The target is DNA polymerase subunit beta from Verrucomicrobiota.

Target sequence: MLIDDRFKANAHDLCKQFGISRLYVFGSIARGEETHRSDIDFLAEFDTPSPATMPERYLGFIEEAQKRFDRPVQLMTPRMIRNPHLKRSIERDLTVIHE

Starting minibinder sequence: NKESYFVYLLANGKLPTDEIYKKFLKKLRYFRKAKKELKKKKKKGKMTKADKKMEKRIDRLEKGAKKFLKEYEDEFKDAEKKLEQ

Modelled complex:
Amino acid sequence: MLIDDRFKANAHDLCKQFGISRLYVFGSIARGEETHRSDIDFLAEFDTPSPATMPERYLGFIEEAQKRFDRPVQLMTPRMIRNPHLKRSIERDLTVIHE
Amino acid sequence: NKESYFVYLLANGKLPTDEIYKKFLKKLRYFRKAKKELKKKKKKGKMTKADKKMEKRIDRLEKGAKKFLKEYEDEFKDAEKKLEQ
């Protein structure tokens, strides 16, 4: 099971480092359909987003999460989810990891 | 609130979107260079398991950078319209 106490502890650390108030997983990981090679699909709500800080925070999270979880990582924010079909699919599967 | 903060920065000239573009363009150039080096290894048949893992990670980082840049372009346009009103 990928989502265990170690996974959550690592995720909490990353959220503190990059200023994320709430973090979810969705997709195959959230549905329990993951393989050892499955991507991790995250949805993040960032604290105090700002044009000056967000490039480093957004990409930094992806980079560090990929290192810690040894898997490819996709990161979405609420603003990136503009397609209503995609939004419904993601909302169906959300699992809270950090808040 | 993000729009309000973005509109404030535009009106006061303190953190222009050029700085954001500059940072993302620098990241995209780095990813492109790294992909080119891995492509050379792949052509020679010298890709290791670690190289394949790196290729996927770089691909995700590049895709993330492009998504974030597009979102900022859209947010900038929305903020300009509000400022004109």
């Amino acid at each position: 099971m990928l989502i265990d106490d170690r996974f959550k502890a690592n995720a909490h650390d990353l959220c503190k480092q990059f200023g994320i108030s709430r973090l979810y997983v969705f997709g195959s990981i959230a549905r329990g359909e993951e393989t050892h090679r499955s991507d991790i699909d995250f949805l993040a709500e960032f604290d105090t987003p700002s044009p000056a800080t967000m490039p480093e925070r957004y990409l930094g999270f992806i980079e560090e999460a990929q290192k810690r979880f040894d898997r490819p990582v996709q990161l979405m924010t609420p603003r990136m989810i503009r397609n209503p079909h995609l939004k419904r699919s993601i909302e169906r599967d959300l699992t809270v990891i950090h808040e | 609130n993000k729009e309000s903060y973005f509109v404030y920065l535009l009106a006061n000239g303190k953190l222009p979107t050029d700085e954001i573009y500059k940072k993302f363009l620098k990241k995209l150039r780095y990813f492109r260079k790294a992909k080119k080096e891995l492509k050379k290894k792949k052509k020679k048949g010298k890709m290791t398991k670690a190289d394949k893992k790196m290729e996927k990670r770089i691909d995700r980082l590049e895709k993330g950078a492009k998504k974030f840049l597009k979102e900022y372009e859209d947010e900038f346009k929305d903020a300009e319209k509000k400022l004109e009103q």

All structures here are computer models, and every effect on binding is predicted from them rather than measured.

## Variant 1: E3Q/G64R

With E3Q/G64R, the starting binder becomes far less likely to bind, by the model. Its E3, in a loop, has no lasting target contact, while G64, in helix 3, just grazes the target's Y58, L59 and I62. The variant finds no reliable pose, plausibly because a long, charged arginine fits poorly against that hydrophobic patch. The starting sequence remains the working design.

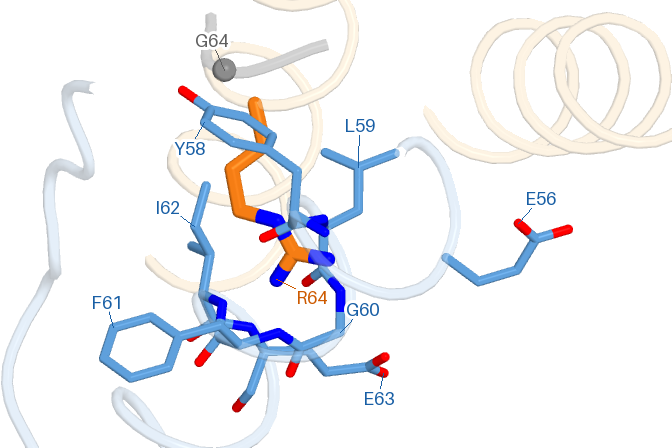
G64R overlaid on the earlier pose near target Y58, L59 and I62, with the old side chain gray, the new one orange and target residues blue. Here and below, any dashes link polar atoms that lie close in one sampled model; some don't hold up in repeat predictions, and the text doesn't count them.

## Variant 2: Y21M/K56R

Y21M/K56R is expected to be a much stronger binder and becomes the working design. Position 21, in helix 2, makes no steady contact before or after. In helix 3, K56 lies against the target's P72, close to the like charge of R37. Arginine keeps the proline contact and forms a salt bridge with target D39, which may explain the gain. Other contacts also rearrange, with binder F31 now reaching target L59, so neither mutation can take sole credit.

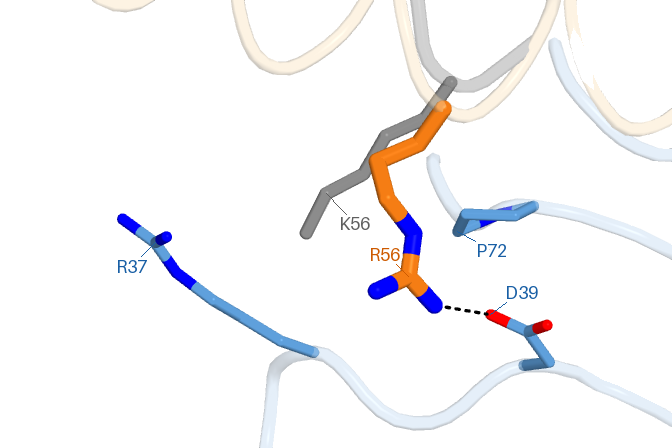
K56R beside target R37, D39 and P72.

## Variant 3: F68E/E75D

The model finds F68E/E75D far less likely to bind, and no dependable pose emerges. In the working design's helix 3, F68 nestles among the target's M54, P55, Y58 and M80, and E75 pairs with target R79. Aspartate keeps the charge on a shorter side chain. The likelier culprit is glutamate at 68, which replaces an aromatic ring with a charge in nonpolar surroundings.

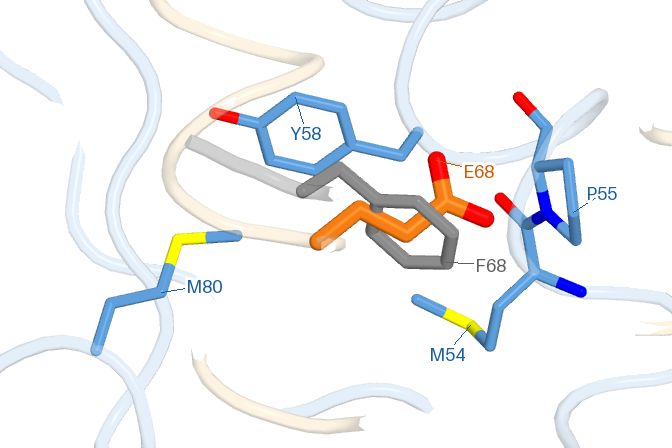
F68E overlaid on the earlier pose among target M54, P55, Y58 and M80.

## Variant 4: K14F/D74E

K14F/D74E is expected to bind much more weakly than the working design. The binder's loop residue K14 rests on target S50 and P51, while D74, in helix 3, has no persistent contact. A rigid ring may not fit where the flexible lysine does, but the variant cannot be placed with confidence and the cause stays open.

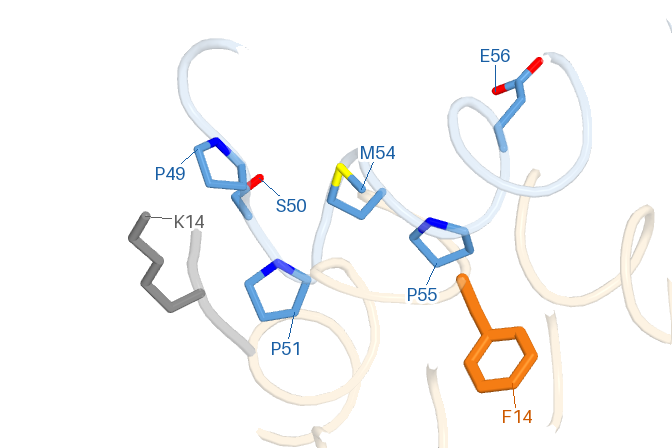
K14F overlaid on the earlier pose near target S50 and P51.

## Variant 5: R56W/K67R

R56W/K67R makes binding more likely, by the model, and both mutations are carried forward. Tryptophan gives up the salt bridge to target D39 and spreads across target Q66, D70, R71 and P72. Its broad ring may recover more in packing than is lost in charge pairing. Further along helix 3, arginine at 67 lies on the target's M76 and M80, as lysine did. The separate contributions are unknown.

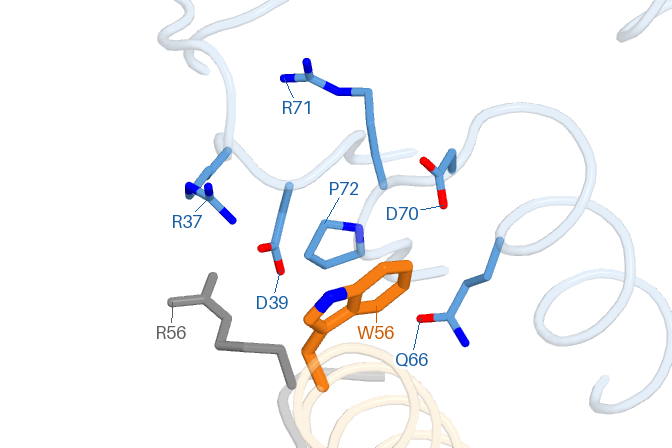
R56W with target D39, Q66, D70, R71 and P72.

## Variant 6: R57Q/R60Q

A much weaker binder is expected from R57Q/R60Q, which yields no trustworthy pose. The working design's R57 forms a salt bridge with target D70, hydrogen-bonds to Q66 through the backbone, and packs against Q66 and K67. Its R60 pairs with target D39 and touches P72. Glutamine is shorter and neutral, so the loss of charge pairing is a reasonable explanation.

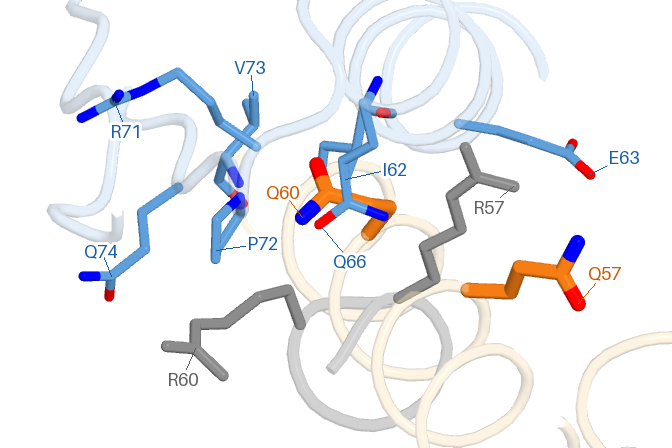
R57Q/R60Q overlaid on the earlier pose near target Q66, R71 and P72.

## Variant 7: L15F/L61Q

By the model, L15F/L61Q is far less likely to bind. The binder's loop position 15 has no steady target contact with either side chain. In helix 3, glutamine at 61 touches the target's I62 and E63 just as leucine does, so the contacts alone do not explain the drop. A polar amide may be a poorer partner for the isoleucine.

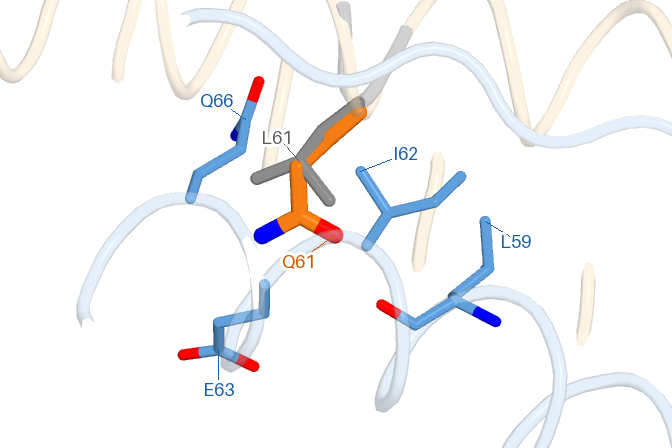
L61Q beside target I62 and E63.

## Variant 8: R57Q/R67E

R57Q/R67E is expected to weaken binding sharply, and leaves the pose uncertain. Binder position 57 again loses the charge that pairs with target D70. At 67, an acid replaces the long arginine lying over target M76 and M80. Either could be responsible, although R57Q is now common to two large losses.

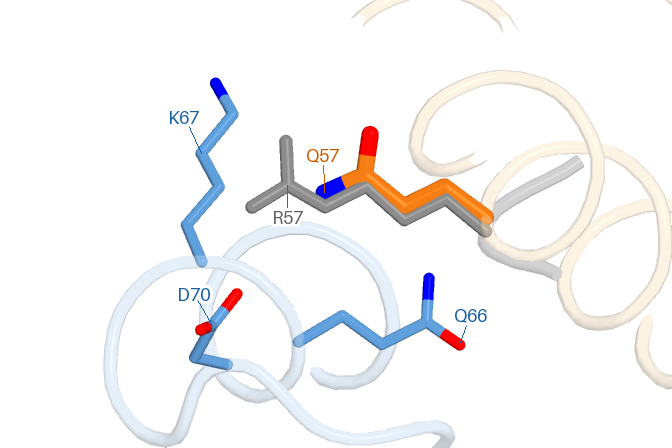
R57Q near target Q66, K67 and D70.

## Variant 9: Y72Q/D74Q

For Y72Q/D74Q, the modelled likelihood of binding falls steeply, with no convincing pose. Toward the end of helix 3, the working design's Y72 packs against target P51, and its D74 now forms a salt bridge with target R82. Aromatic rings sit well on proline, and glutamine supplies neither a ring nor a negative charge, so both mutations may contribute.

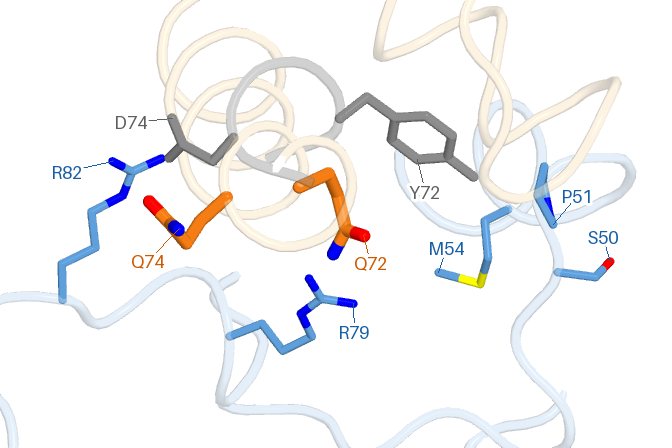
Y72Q/D74Q overlaid on the earlier pose near target P51 and R82.

## Variant 10: T17I/I20A

T17I/I20A is expected to be a stronger binder and takes over as the working design. The binder's loop position 17 makes no lasting target contact in either form. At 20, in helix 2, alanine touches target A52 and P55, as isoleucine did. A small side chain evidently suffices there, but the unchanged contacts leave the improvement unexplained.

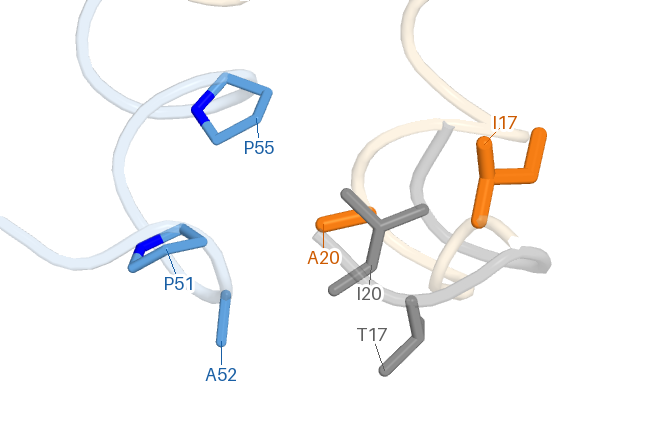
T17I/I20A with target P51, A52 and P55.

## Variant 11: R60K/F68K

R60K/F68K leaves the binder far less likely to bind, by the model, and without a reliable pose. Lysine at 60 keeps the positive charge but lacks the broad guanidinium group that arginine offers target D39. At 68, it puts a charge among target M54, P55, Y58 and M80. Both charges have now accompanied large losses there, suggesting that this patch needs a hydrophobic partner.

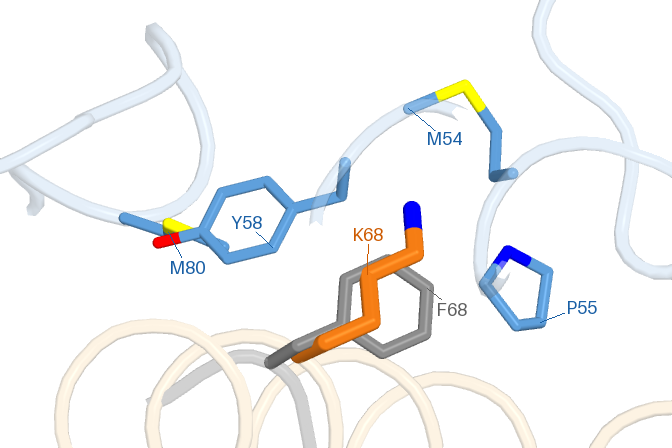
F68K overlaid on the earlier pose among target M54, P55, Y58 and M80.

## Variant 12: R60M/G64L

With R60M/G64L, expected binding is much weaker and the binder shifts on the target. M60 loses arginine's contacts with target D39 and P72 and lands on L59, while L64 presses against target P55 and Y58. In helix 2, binder A20 leaves target A52 and P55, and F24 leaves L59. Even nonpolar bulk at 64 may push the binder out of place, though the missing salt bridge could also be the cause.

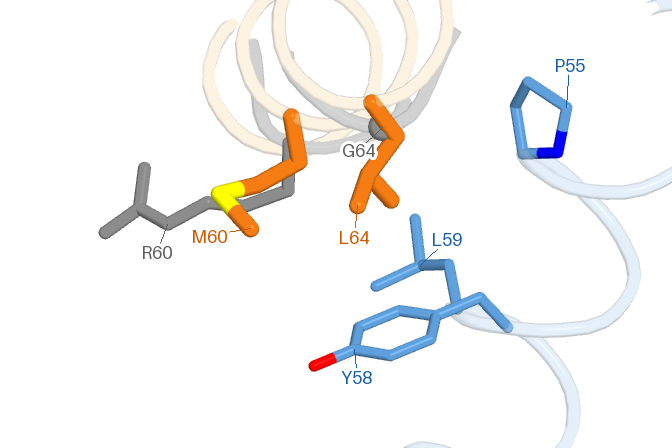
R60M/G64L near target P55, Y58 and L59, with the old binder overlaid on the new pose.

## Variant 13: A65D/E75M

The model rates A65D/E75M far less likely to bind and settles on no firm pose. Binder A65, in helix 3, sits against target L59, where aspartate would press a charge onto a hydrophobic side chain. Methionine at 75 also gives up the charge that pairs with target R79. This variant cannot separate those costs.

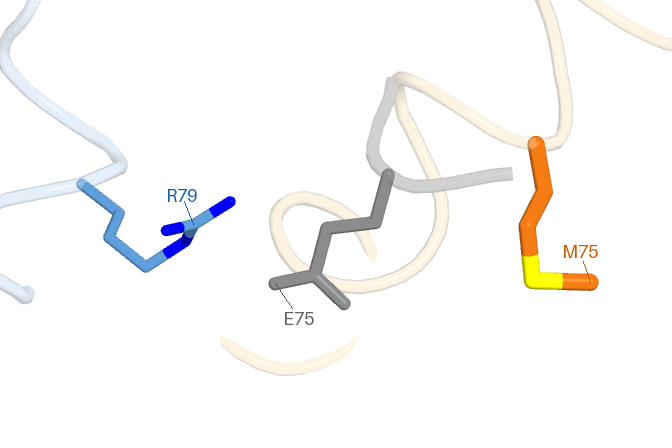
E75M overlaid on the earlier pose beside target R79.

## Variant 14: K53E/L61N

K53E/L61N is expected to be a much weaker binder. Reversing the charge at 53, in helix 3, ends its salt bridge with target D70. Asparagine at 61 gains a hydrogen bond to target Q66 but loses leucine's packing on I62 and E63, and binder R57 no longer packs on target Q66 and K67. The new hydrogen bond appears to be poor compensation.

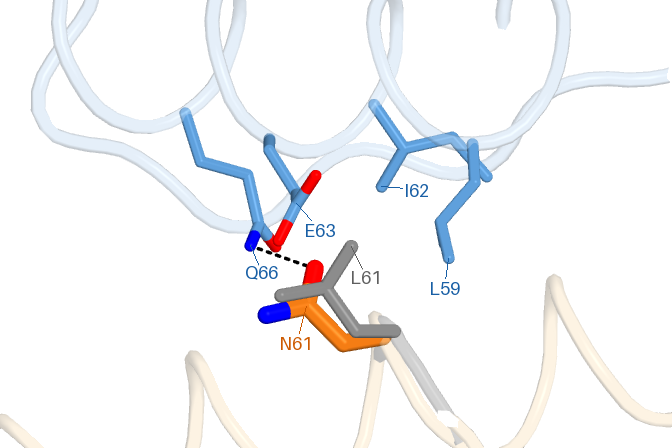
L61N near target I62, E63 and Q66.

## Variant 15: R57W/E71H

Binding is less likely with R57W/E71H, by the model. W57 preserves the backbone hydrogen bond and the packing at target Q66 and K67, but cannot form a salt bridge with D70. H71, in helix 3, still touches target M80 but loses glutamate's pairing with R79 and R82. Binder W56 also slips off target Q66 and D70. Retained packing may soften the loss without replacing the charges.

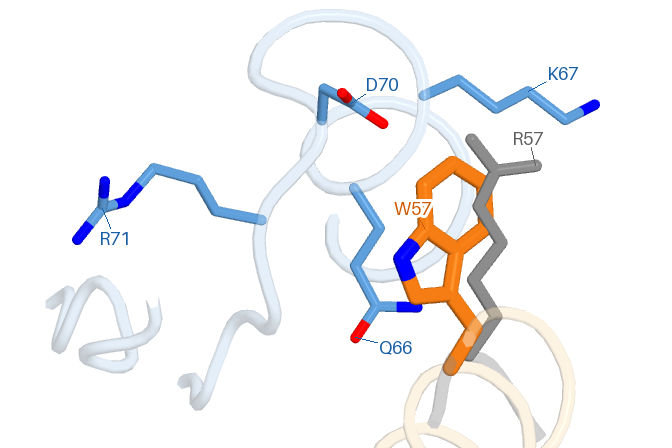
R57W beside target Q66, K67 and D70.

## Variant 16: R60H/L61K

R60H/L61K is expected to bind far more weakly. H60 hydrogen-bonds to target D39 and lies against D39, P72, V73 and Q74, but the salt bridge is gone. K61 keeps contact with target E63 and loses I62. The wider contact at 60 does not rescue the variant, perhaps because charge pairing there and nonpolar packing at 61 matter more.

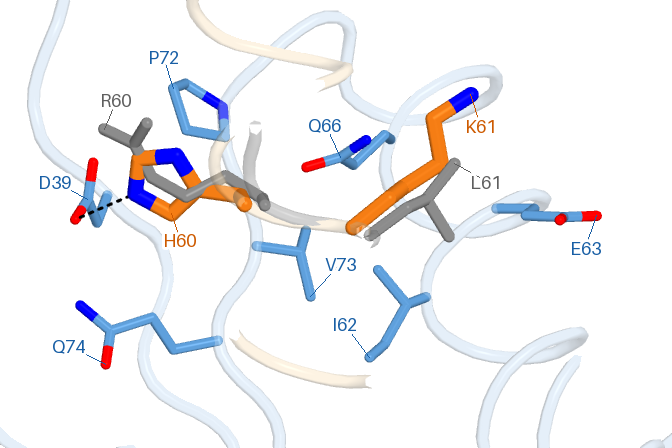
R60H/L61K near target D39, I62, E63 and P72.

## Variant 17: F31Y/E75I

F31Y/E75I is about as likely to bind as the working design, by the model, and is not adopted. In helix 2, Y31 only brushes target L59, on which phenylalanine packs. I75 loses the salt bridge and scarcely reaches target R79. Both contacts therefore seem dispensable, which points toward F68E and A65D as the main causes of the losses in variants 3 and 13.

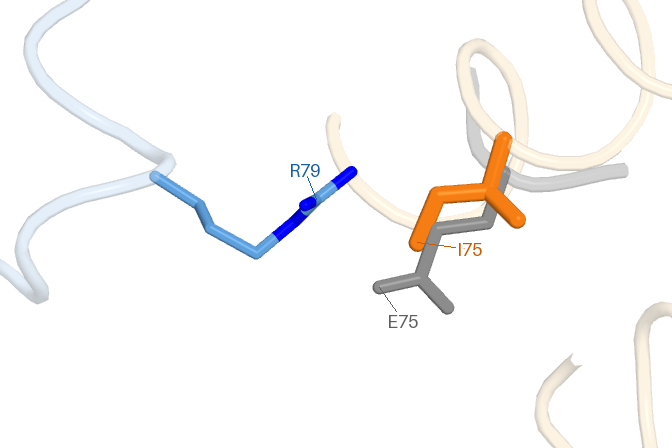
E75I beside target R79.

## What the target wants

The best design is variant 10, which carries T17I/I20A/Y21M/K56W/K67R relative to the start and is expected to be a much stronger binder.

Final sequence: NKESYFVYLLANGKLPIDEAMKKFLKKLRYFRKAKKELKKKKKKGKMTKADKKMEWRIDRLEKGAKRFLKEYEDEFKDAEKKLEQ

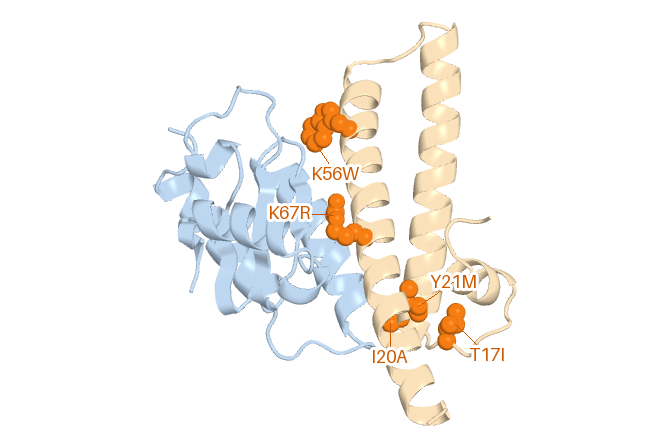
The final complex, with the target pale blue, the binder pale orange and side chains that differ from the start as orange spheres.

The predictions favor a nonpolar center, carried mainly by the binder's helix 3: aromatic F68 among target M54, P55, Y58 and M80, L61 against I62, small A65 against L59, and glycine at 64. From helix 2, A20 and F24 add packing around target P55.

Around that center, they favor complementary charges: binder K53 and R57 for target D70, R60 for D39, and E71 for R79 and R82. Broad W56 suits the surface beside target P72, and long R67 covers M76 and M80 while hydrogen-bonding to Y58 and Q74. Binder positions 31 and 75 appear more forgiving.

The predictions disfavor charge at 65 or 68, bulk at 64, polar side chains at 61, and replacing arginine at 57 or 60. Because every mutation was tested with a partner, these preferences remain inferences, best supported where different substitutions at one position agree.